# Fitting an antibody to a bacterial heme oxygenase

How do you grip a surface that mixes oily side chains, exposed backbone and charges of both signs? Covering the oily parts can pay, but burying polar groups without partners has a cost. That was the problem posed by heme oxygenase (staphylobilin-producing) 1 from Staphylococcus aureus.

Here was the target: MKFMAENRLTLTKGTAKDIIERFYTRHGIETLEGFDGMFVTQTLEQEDFDEVKILTVWKSKQAFTDWLKSDVFKAAHKHVRSKNEDESSPIINNKVITYDIGYSYMK

And here was the starting antibody Fv: VH: EVQLVQSGAEVKKPGASVKVSCKASGYTLTDRQIHWVRQAPGQGLEWIGYILLALGERTYRRKFQGRVTMTADTSTSTVYMELSSLRSEDTAVYYCARLSVGFYIPPMDYWGQGTLVTVSS VL: DVQVTQSPSSLSASVGDRVTITCRSSQSLKSSSELPYLSWYLHKPGKAPQLLIYEEFLRASGVPDRFSGSGSGTDFTLTISSLQPEDFATYYCQQSQDGIWTFGQGTKVEIK

Backbone model:
């Protein structure tokens, strides 16, 4: 069954664009056989904080967990960690939510 | 550059309360989860709960629900953990720890030096 | 609540030895999530705990590459490929699931 992972980020207000731009470079996730796509969204009508959701789509849950254990993930995570070691990081919190995809259609 | 500095050791009698402080520097206190973890003599680490000021969130392990309260003073960049109705079993070193940022499950990256709380009659 | 059990509780080793510590989750991560939720910490008496490994296998900043983490199912392993004098300490695994943080009981690594 197709699988989706959501990483929901709560950010300092006004910083969503900077965070979204970090994902313009995919750092090798696009080379993985089980990877089907991603969306990086900013939630509308937020008042006190910005909210960004990183949504990744996979052929299976196993494909997602294989990515998390891969050298591809480790290399990408090292790049993100380098940015976040600046203590001015806008990331306040994250929550991970996973889904079995019951139906999908893209035109 | 990031530091968490805790208040000094405390000696308390059973039934009393203790309030341990954790002063943060090198980052904005409100923007990260602060966790509390204790270690009783000869025992391992035991998670108590966390506070995240920016979102008004507090979560306590069920064992401590009703006895623990976490608060903060942003003007002094300090988080507090208060434990009430103390028993001898509450004798432990109490640590504060900051949650890192990361993609999926961030770890506790910076820890305070610990505060010994002794409960004895 | 999920419980995490470490083995061994203690071990004696010499400088240069390969050391392996195992952590087992009481709840299958396959049934709720297959995310690598497990981290490893080092703790020396009189010092604050120190992060070594997070998300099962990622080394924290400044952690030497002799430390590595791995896992399969509910079993997770910390390996020290060649023990150094500064590595004698107590090691804790830690799992986060459903908003709860749980530590293993610890593994004390002592000088032989």
């Amino acid at each position: 069954m197709k699988f989706m992972a959501e990483n929901r980020l709560t950010l300092t207000k006004g910083t969503a664009k900077d965070i979204i731009e970090r994902f313009y470079t995919r750092h090798g996730i696009e080379t993985l056989e089980g990877f089907d796509g991603m969306f990086v969204t900013q939630t509308l009508e937020q008042e006190d904080f910005d909210e960004v959701k990183i949504l990744t789509v996979w052929k299976s849950k196993q494909a997602f967990t294989d990515w998390l254990k891969s050298d591809v993930f480790k290399a990408a995570h090292k790049h993100v960690r380098s940015k976040n070691e600046d203590e001015s990081s806008p990331i306040i919190n994250n929550k991970v939510i996973t889904y079995d995809i019951g139906y999908s259609y893209m035109k | 550059e990031v530091q968490l500095v805790q208040s000094g050791a405390e000696v308390k009698k059973p039934g009393a309360s203790v309030k341990v402080s954790c002063k943060a520097s090198g980052y904005t206190l409100t923007d990260r989860q602060i966790h509390w973890v204790r270690q009783a003599p000869g025992q391992g680490l035991e998670w108590i709960g966390y506070i995240l000021l920016a979102l008004g969130e507090r979560t306590y392990r069920r064992k401590f629900q009703g006895r623990v309260t976490m608060t903060a003073d942003t003007s002094t960049s300090t988080v507090y953990m208060e434990l009430s109705s103390l028993r001898s079993e509450d004798t432990a070193v109490y640590y504060c720890a900051r949650l890192s940022v990361g993609f999926y499950i961030p770890p506790m990256d910076y820890w305070g030096q610990g505060t010994l709380v002794t409960v004895s009659s | 609540d999920v419980q995490v059990t470490q083995s061994p509780s203690s071990l004696s080793a010499s400088v240069g030895d390969r050391v392996t510590i195992t952590c087992r989750s009481s709840q299958s991560l396959k049934s709720s999530s297959e995310l690598p939720y497990l981290s490893w910490y080092l703790h020396k008496p009189g010092k604050a705990p120190q992060l070594l490994i997070y998300e099962e296998f990622l080394r924290a900043s400044g952690v030497p590459d002799r430390f590595s983490g791995s896992g399969s199912g509910t079993d997770f392993t910390l390996t020290i490929s060649s023990l150094q004098p500064e590595d004698f300490a107590t090691y804790y695994c830690q799992q986060s699931q459903d908003g709860i943080w749980t530590f293993g009981q610890g593994t004390k690594v002592e000088i032989k």

H: and L: mark the antibody's heavy and light chains, target residues have no prefix, and numbering runs sequentially along each chain. Every structure and outcome was computed, so take them as plausible guesses rather than measurements.

## 1. H:Pro106→Ser + L:Leu58→Gln

At the start, H:Pro106 grazed Asn94, while L:Leu58 lay against Lys74 and His77. This variant was inferior to the starting design by the score. Serine hydrogen-bonded to Asn94, but glutamine lost His77, and the heavy chain's salt bridges to Glu87 disappeared. Those losses may have outweighed the new bond.

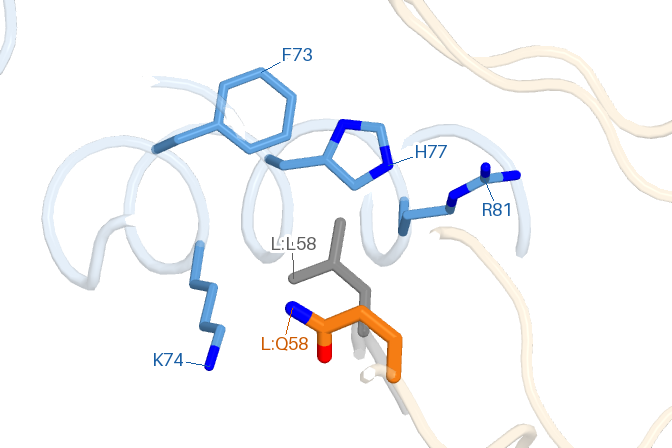
L:Leu58→Gln near Lys74 and His77, with the old side chain gray, the new one orange and target residues blue. Only one of the repeated predictions is pictured each time, with dashes for its possible hydrogen bonds; the discussion ignores those that don't recur across predictions.

## 2. H:Asp31→Tyr + H:Tyr104→Phe + L:Leu58→Met

H:Asp31 touched Ile92, and L:Leu58 touched Lys74 and His77. H:Tyr104 sat among Asn7, Phe64, Trp67, Leu68, Phe73 and Val96, its backbone hydrogen-bonded to Asn94. The combination proved superior by the score and became the running best.

H:Tyr31 added Thr12, H:Phe104 let go of Asn7 and Phe64, and L:Met58 traded Lys74 for Lys78. Broader packing at H:Tyr31, or one less hydroxyl in oily surroundings, might have helped, but no substitution could be credited alone.

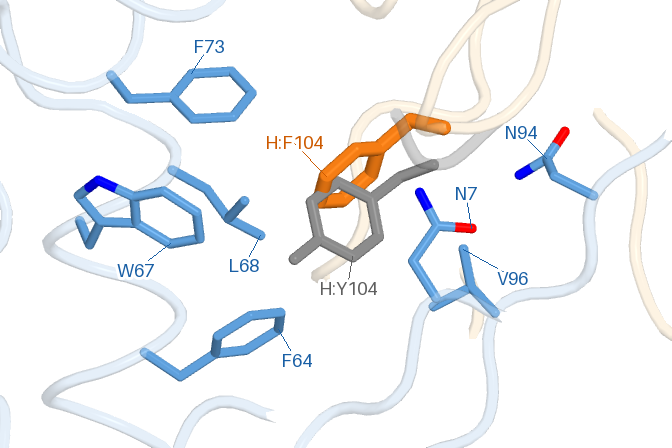
H:Tyr104→Phe among Phe64, Trp67, Leu68, Phe73 and Val96.

## 3. H:Leu55→Ser + H:Glu57→Gln + H:Phe104→Ile

In CDR-H2, H:Leu55 covered Thr10, Phe49 and Ile92, and H:Glu57 brushed Asn93. H:Phe104 met Trp67, Leu68, Phe73 and Val96. By the score, this variant was far inferior. Serine scarcely reached Phe49, glutamine found no lasting partner, and isoleucine lost Trp67 and Val96. The antibody shifted and lost its Glu87 salt bridges, perhaps because two nonpolar contacts shrank together.

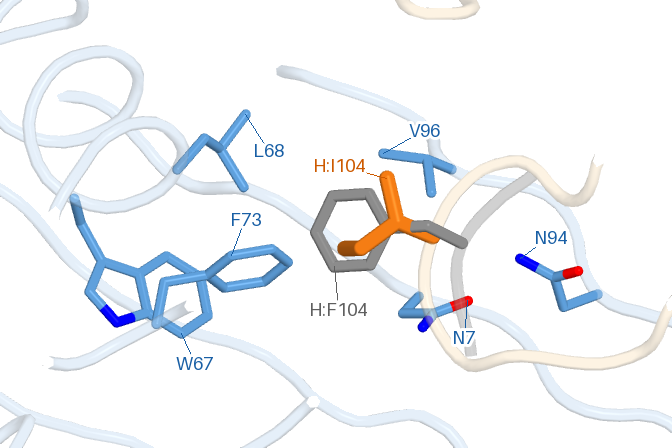
H:Phe104→Ile beside Trp67, Leu68, Phe73 and Val96.

## 4. H:Leu55→Gln + H:Val101→Phe + L:Met58→Trp

H:Leu55 again began on Thr10, Phe49 and Ile92. H:Val101 touched Asn84 and Ile91, and L:Met58 touched His77 and Lys78. The result was inferior by the score. Glutamine hydrogen-bonded to Thr10 and Asn93 but left Ile92, phenylalanine exchanged Ile91 for Glu85, and tryptophan added Lys74. Giving up nonpolar partners for polar ones was possibly a poor trade.

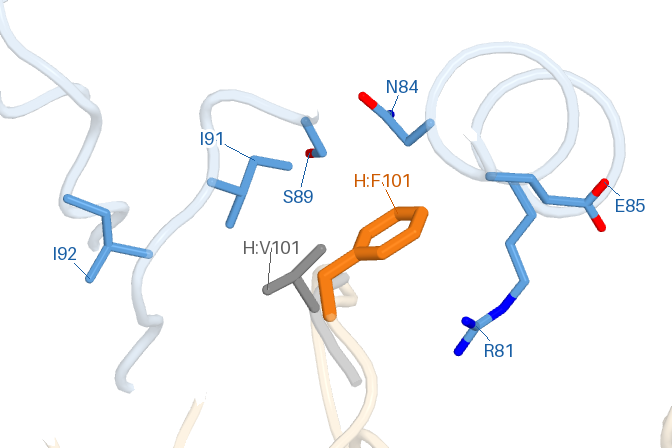
H:Val101→Phe with Arg81, Asn84, Glu85 and Ile91.

## 5. H:Arg32→Phe

H:Arg32, in CDR-H1, formed a salt bridge with Glu87. Replacing it left the score about level, and the running best stood. Phenylalanine made no stable contact, but the antibody moved, bringing H:Phe103 against Arg81 and H:Phe104 against His77. That rearrangement may have offset the lost charge pairing.

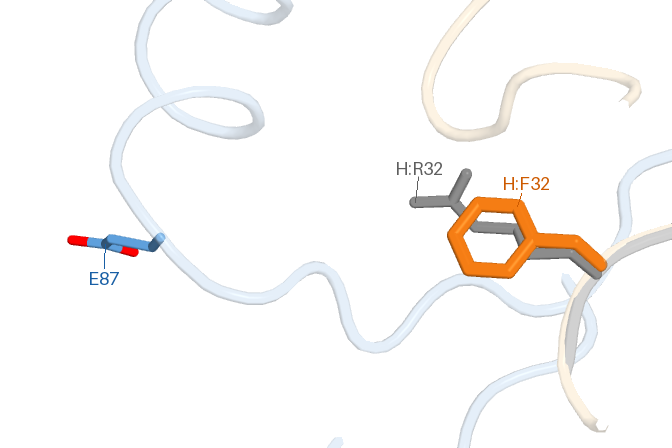
H:Arg32→Phe shown with Glu87.

## 6. H:Phe104→Thr

The ring of H:Phe104, in CDR-H3, rested on Trp67, Leu68, Phe73 and Val96. Threonine was comparable by the score and was not kept. The ring's packing vanished, yet the backbone bond to Asn94 survived, and L:Ser33 gained a hydrogen bond to the Val96 backbone. Apparently the ring was dispensable in this setting.

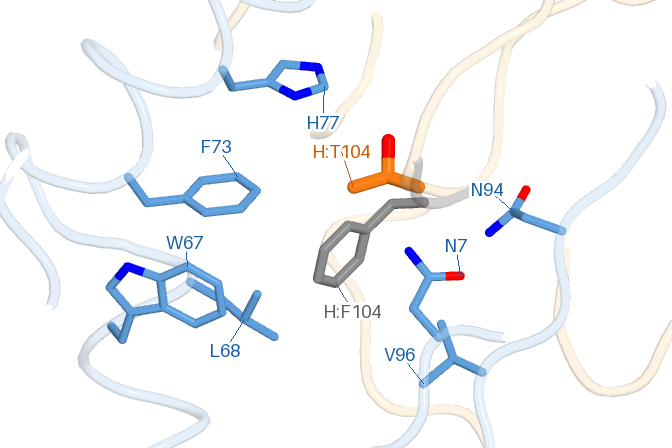
H:Phe104→Thr near Trp67, Leu68, Asn94 and Val96.

## 7. H:Phe103→Asn

Next door, H:Phe103 nestled against Leu9, Phe23, Val80 and Ile91, with backbone bonds to Asn7 and Asn94. Slightly superior by the score, this variant became the running best. Asparagine retained only the Asn94 bond, while H:Arg32 and H:Arg98 gained salt bridges to Asp86. The local losses did not explain the gain, though the new charge pairs might.

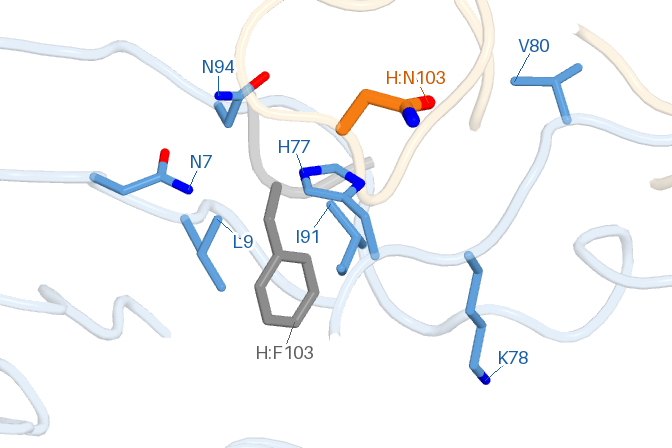
H:Phe103→Asn amid Asn7, Leu9, Val80, Ile91 and Asn94.

## 8. L:Ser33→Asp + L:Phe57→Val

L:Ser33, in CDR-L1, had no consistent partner, and L:Phe57, in CDR-L2, leaned on Lys69 and Lys74. The pair was slightly superior by the score and was carried forward. Aspartate stayed unengaged, valine kept both lysines, and L:Glu56 gained a salt bridge to Lys69. Extra negative charge may have suited this lysine-rich face, although neither substitution was tested alone.

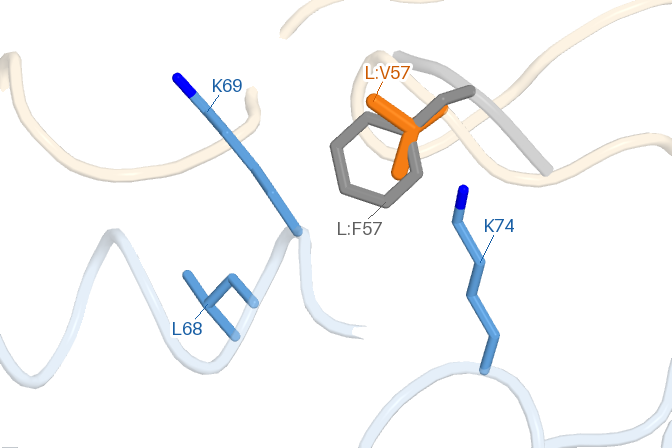
L:Phe57→Val alongside Leu68, Lys69 and Lys74.

## 9. H:Asn103→Phe + L:Val57→Phe

By now H:Asn103 only skimmed Asn94, while L:Val57 touched Lys69 and Lys74. Restoring both rings made little difference to the score, so the running best held. H:Phe103 met Arg81, L:Phe57 added Leu68 and Phe73, and the Asp86 bridges gave way as H:Arg32 turned to Glu87. Gains and losses seemed to cancel.

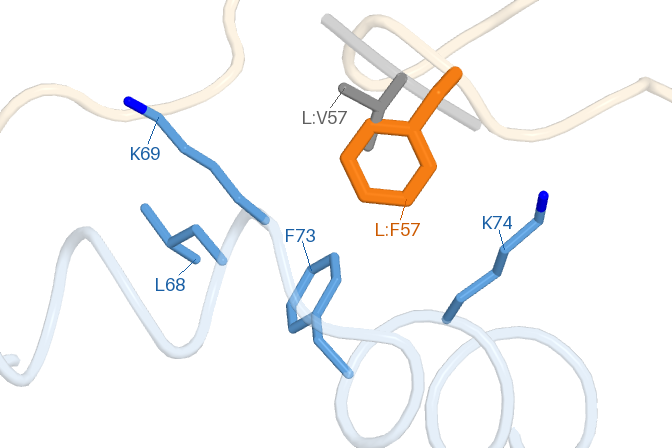
L:Val57→Phe with Leu68, Lys69, Phe73 and Lys74.

## 10. H:Arg32→Asn + L:Ser31→His

H:Arg32 held Asp86 by both side chain and backbone, and the backbone of L:Ser31 bonded to Thr98. This variant came out far inferior by the score. Asparagine lost touch with the target, and histidine's backbone bonded to Lys61 instead. H:Arg98 also left Asp86 and lay near the like-charged Lys83. Since H:Arg32 had been replaced harmlessly before, that repulsion or the light-chain change may have contributed.

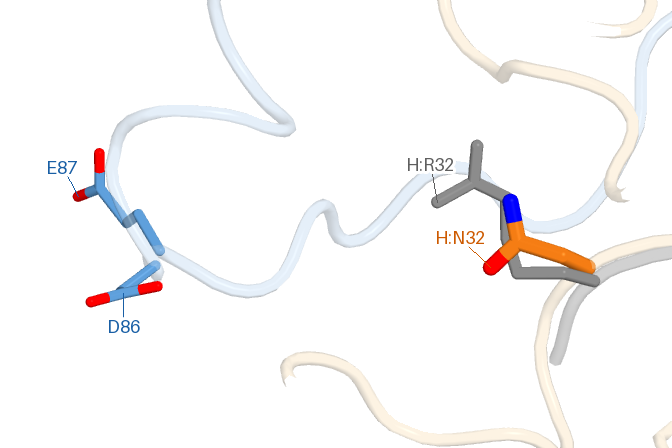
H:Arg32→Asn shown with Asp86 and Glu87.

## 11. H:Tyr31→Leu + H:Phe104→Thr + L:Met58→Ile

H:Tyr31 covered Thr12 and Ile92; H:Phe104 now touched Asn7, Phe64, Leu68 and Val96; and L:Met58 met Phe73 and Lys74. The score marked this combination as inferior. Leucine and isoleucine kept those partners, but threonine held only its backbone bond to Asn94, and the Asp86 bridges broke. Threonine had been tolerated earlier, so the cost probably depended on the surrounding substitutions.

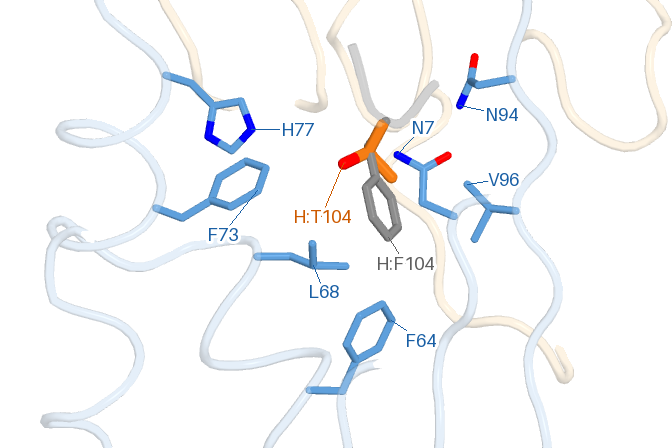
H:Phe104→Thr beside Phe64, Leu68, Asn94 and Val96.

## 12. H:Ala54→Ile + H:Phe104→Val + L:Tyr54→Leu

H:Ala54 touched Phe49, H:Phe104 occupied its largely oily patch, and the framework residue L:Tyr54 had no regular contact. By the score, the variant was inferior. Isoleucine stayed on Phe49 and leucine remained free, while valine touched Phe73 and Val96 without the backbone bond to Asn94. That loss, together with a shift that separated H:Arg32 from Asp86, offered a plausible explanation.

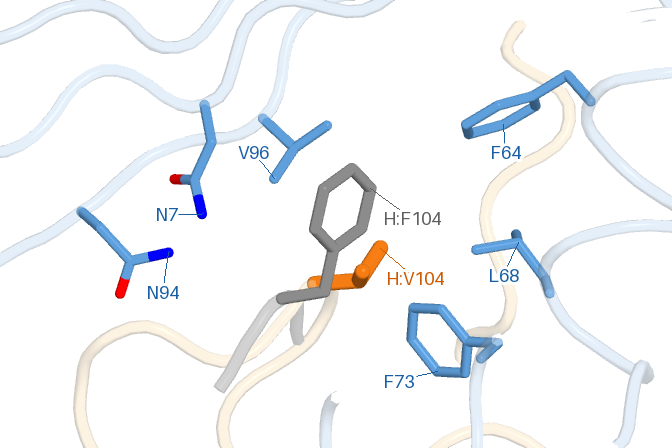
H:Phe104→Val near Phe73, Asn94 and Val96.

## 13. L:Ser61→Asn

L:Ser61, in CDR-L2, made no persistent contact. Asparagine roughly tied with the running best by the score and was not adopted. It hydrogen-bonded to the Arg81 backbone, while the Asp86 bridges were lost and H:Arg32 paired with Glu87. An added hydrogen bond may gain little when it merely replaces one to water.

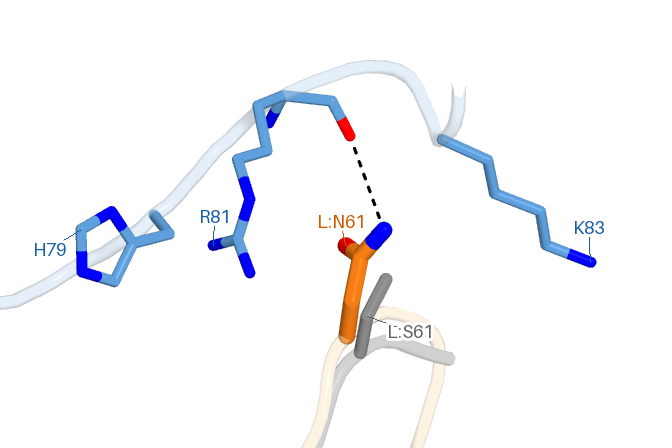
L:Ser61→Asn with His79, Arg81 and Lys83.

## 14. L:Glu56→Ala + L:Met58→Ile

L:Glu56 paired with Lys69, and L:Met58 rested on Phe73 and Lys74. The score was essentially unchanged, and the running best stayed. Alanine lost the salt bridge, isoleucine touched Phe73 and His77, and the Asp86 bridges disappeared. New bridges from L:Glu34 to Lys61 and H:Glu1 to Lys83 may have compensated.

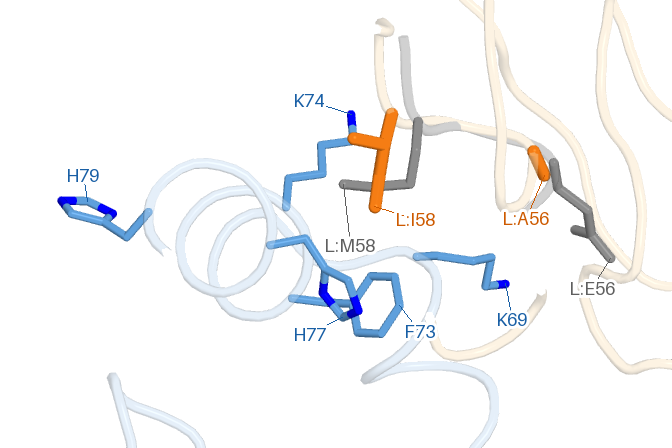
L:Glu56→Ala + L:Met58→Ile around Lys69, Phe73, Lys74 and His77.

## 15. H:Tyr31→Leu

H:Tyr31 lay across Thr12 and Ile92. Leucine was about equivalent by the score, so tyrosine remained. The new side chain reached the same residues, suggesting that nonpolar bulk served here as well as an aromatic ring.

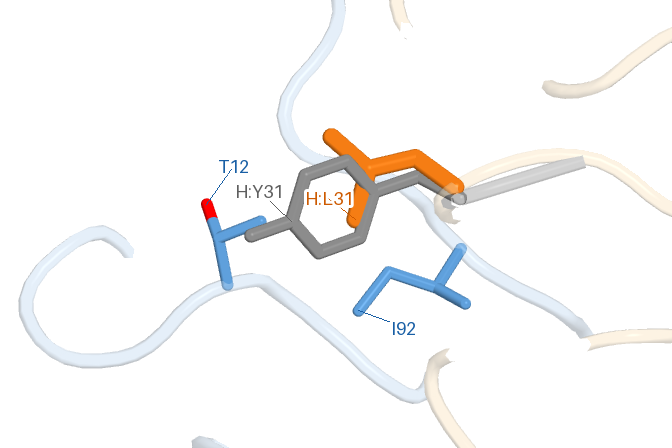
H:Tyr31→Leu against Thr12 and Ile92.

## What the predictions favored

Variant 8 was the overall best, far superior to the start by the score, with a confidently predicted interface. It carried H:Asp31→Tyr + H:Phe103→Asn + H:Tyr104→Phe + L:Ser33→Asp + L:Phe57→Val + L:Leu58→Met.

Here was its sequence: VH: EVQLVQSGAEVKKPGASVKVSCKASGYTLTYRQIHWVRQAPGQGLEWIGYILLALGERTYRRKFQGRVTMTADTSTSTVYMELSSLRSEDTAVYYCARLSVGNFIPPMDYWGQGTLVTVSS VL: DVQVTQSPSSLSASVGDRVTITCRSSQSLKSSDELPYLSWYLHKPGKAPQLLIYEEVMRASGVPDRFSGSGSGTDFTLTISSLQPEDFATYYCQQSQDGIWTFGQGTKVEIK

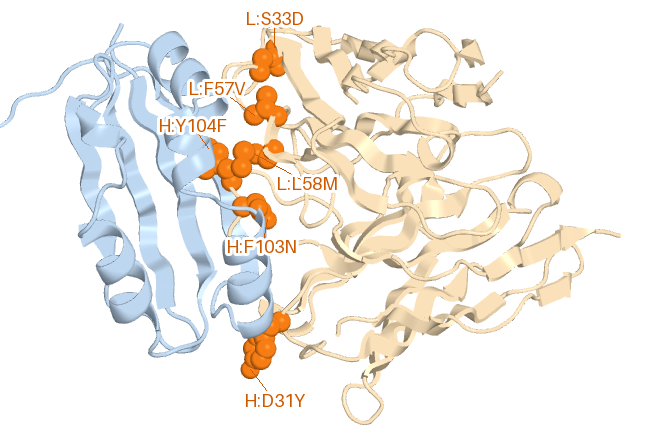
The final complex, with the target pale blue, the binder pale orange and side chains that differ from the start as orange spheres.

So what did this target want? Along its strands, the predictions favored nonpolar cover: tyrosine or leucine at H:31 over Thr12 and Ile92, and leucine at H:55 over Thr10, Ile92 and nearby Phe49. Both polar replacements of H:Leu55 occurred in inferior variants, though never alone.

In CDR-H3, the best model placed phenylalanine at H:104 against Phe64, Leu68 and Val96, with a backbone bond to Asn94. Threonine was tolerated there alone, and asparagine had a slight edge at H:103. Along the helices, nonpolar residues at L:57 and L:58 fitted, with some latitude in shape. At the acidic Asp86 and Glu87, the favored designs offered H:Arg32 and H:Arg98, although those salt bridges could sometimes be traded for other contacts.

The predictions argued against shrinking H:Phe104 while changing other contacts, exchanging nonpolar packing for extra hydrogen bonds, and leaving an unpaired arginine beside Lys83.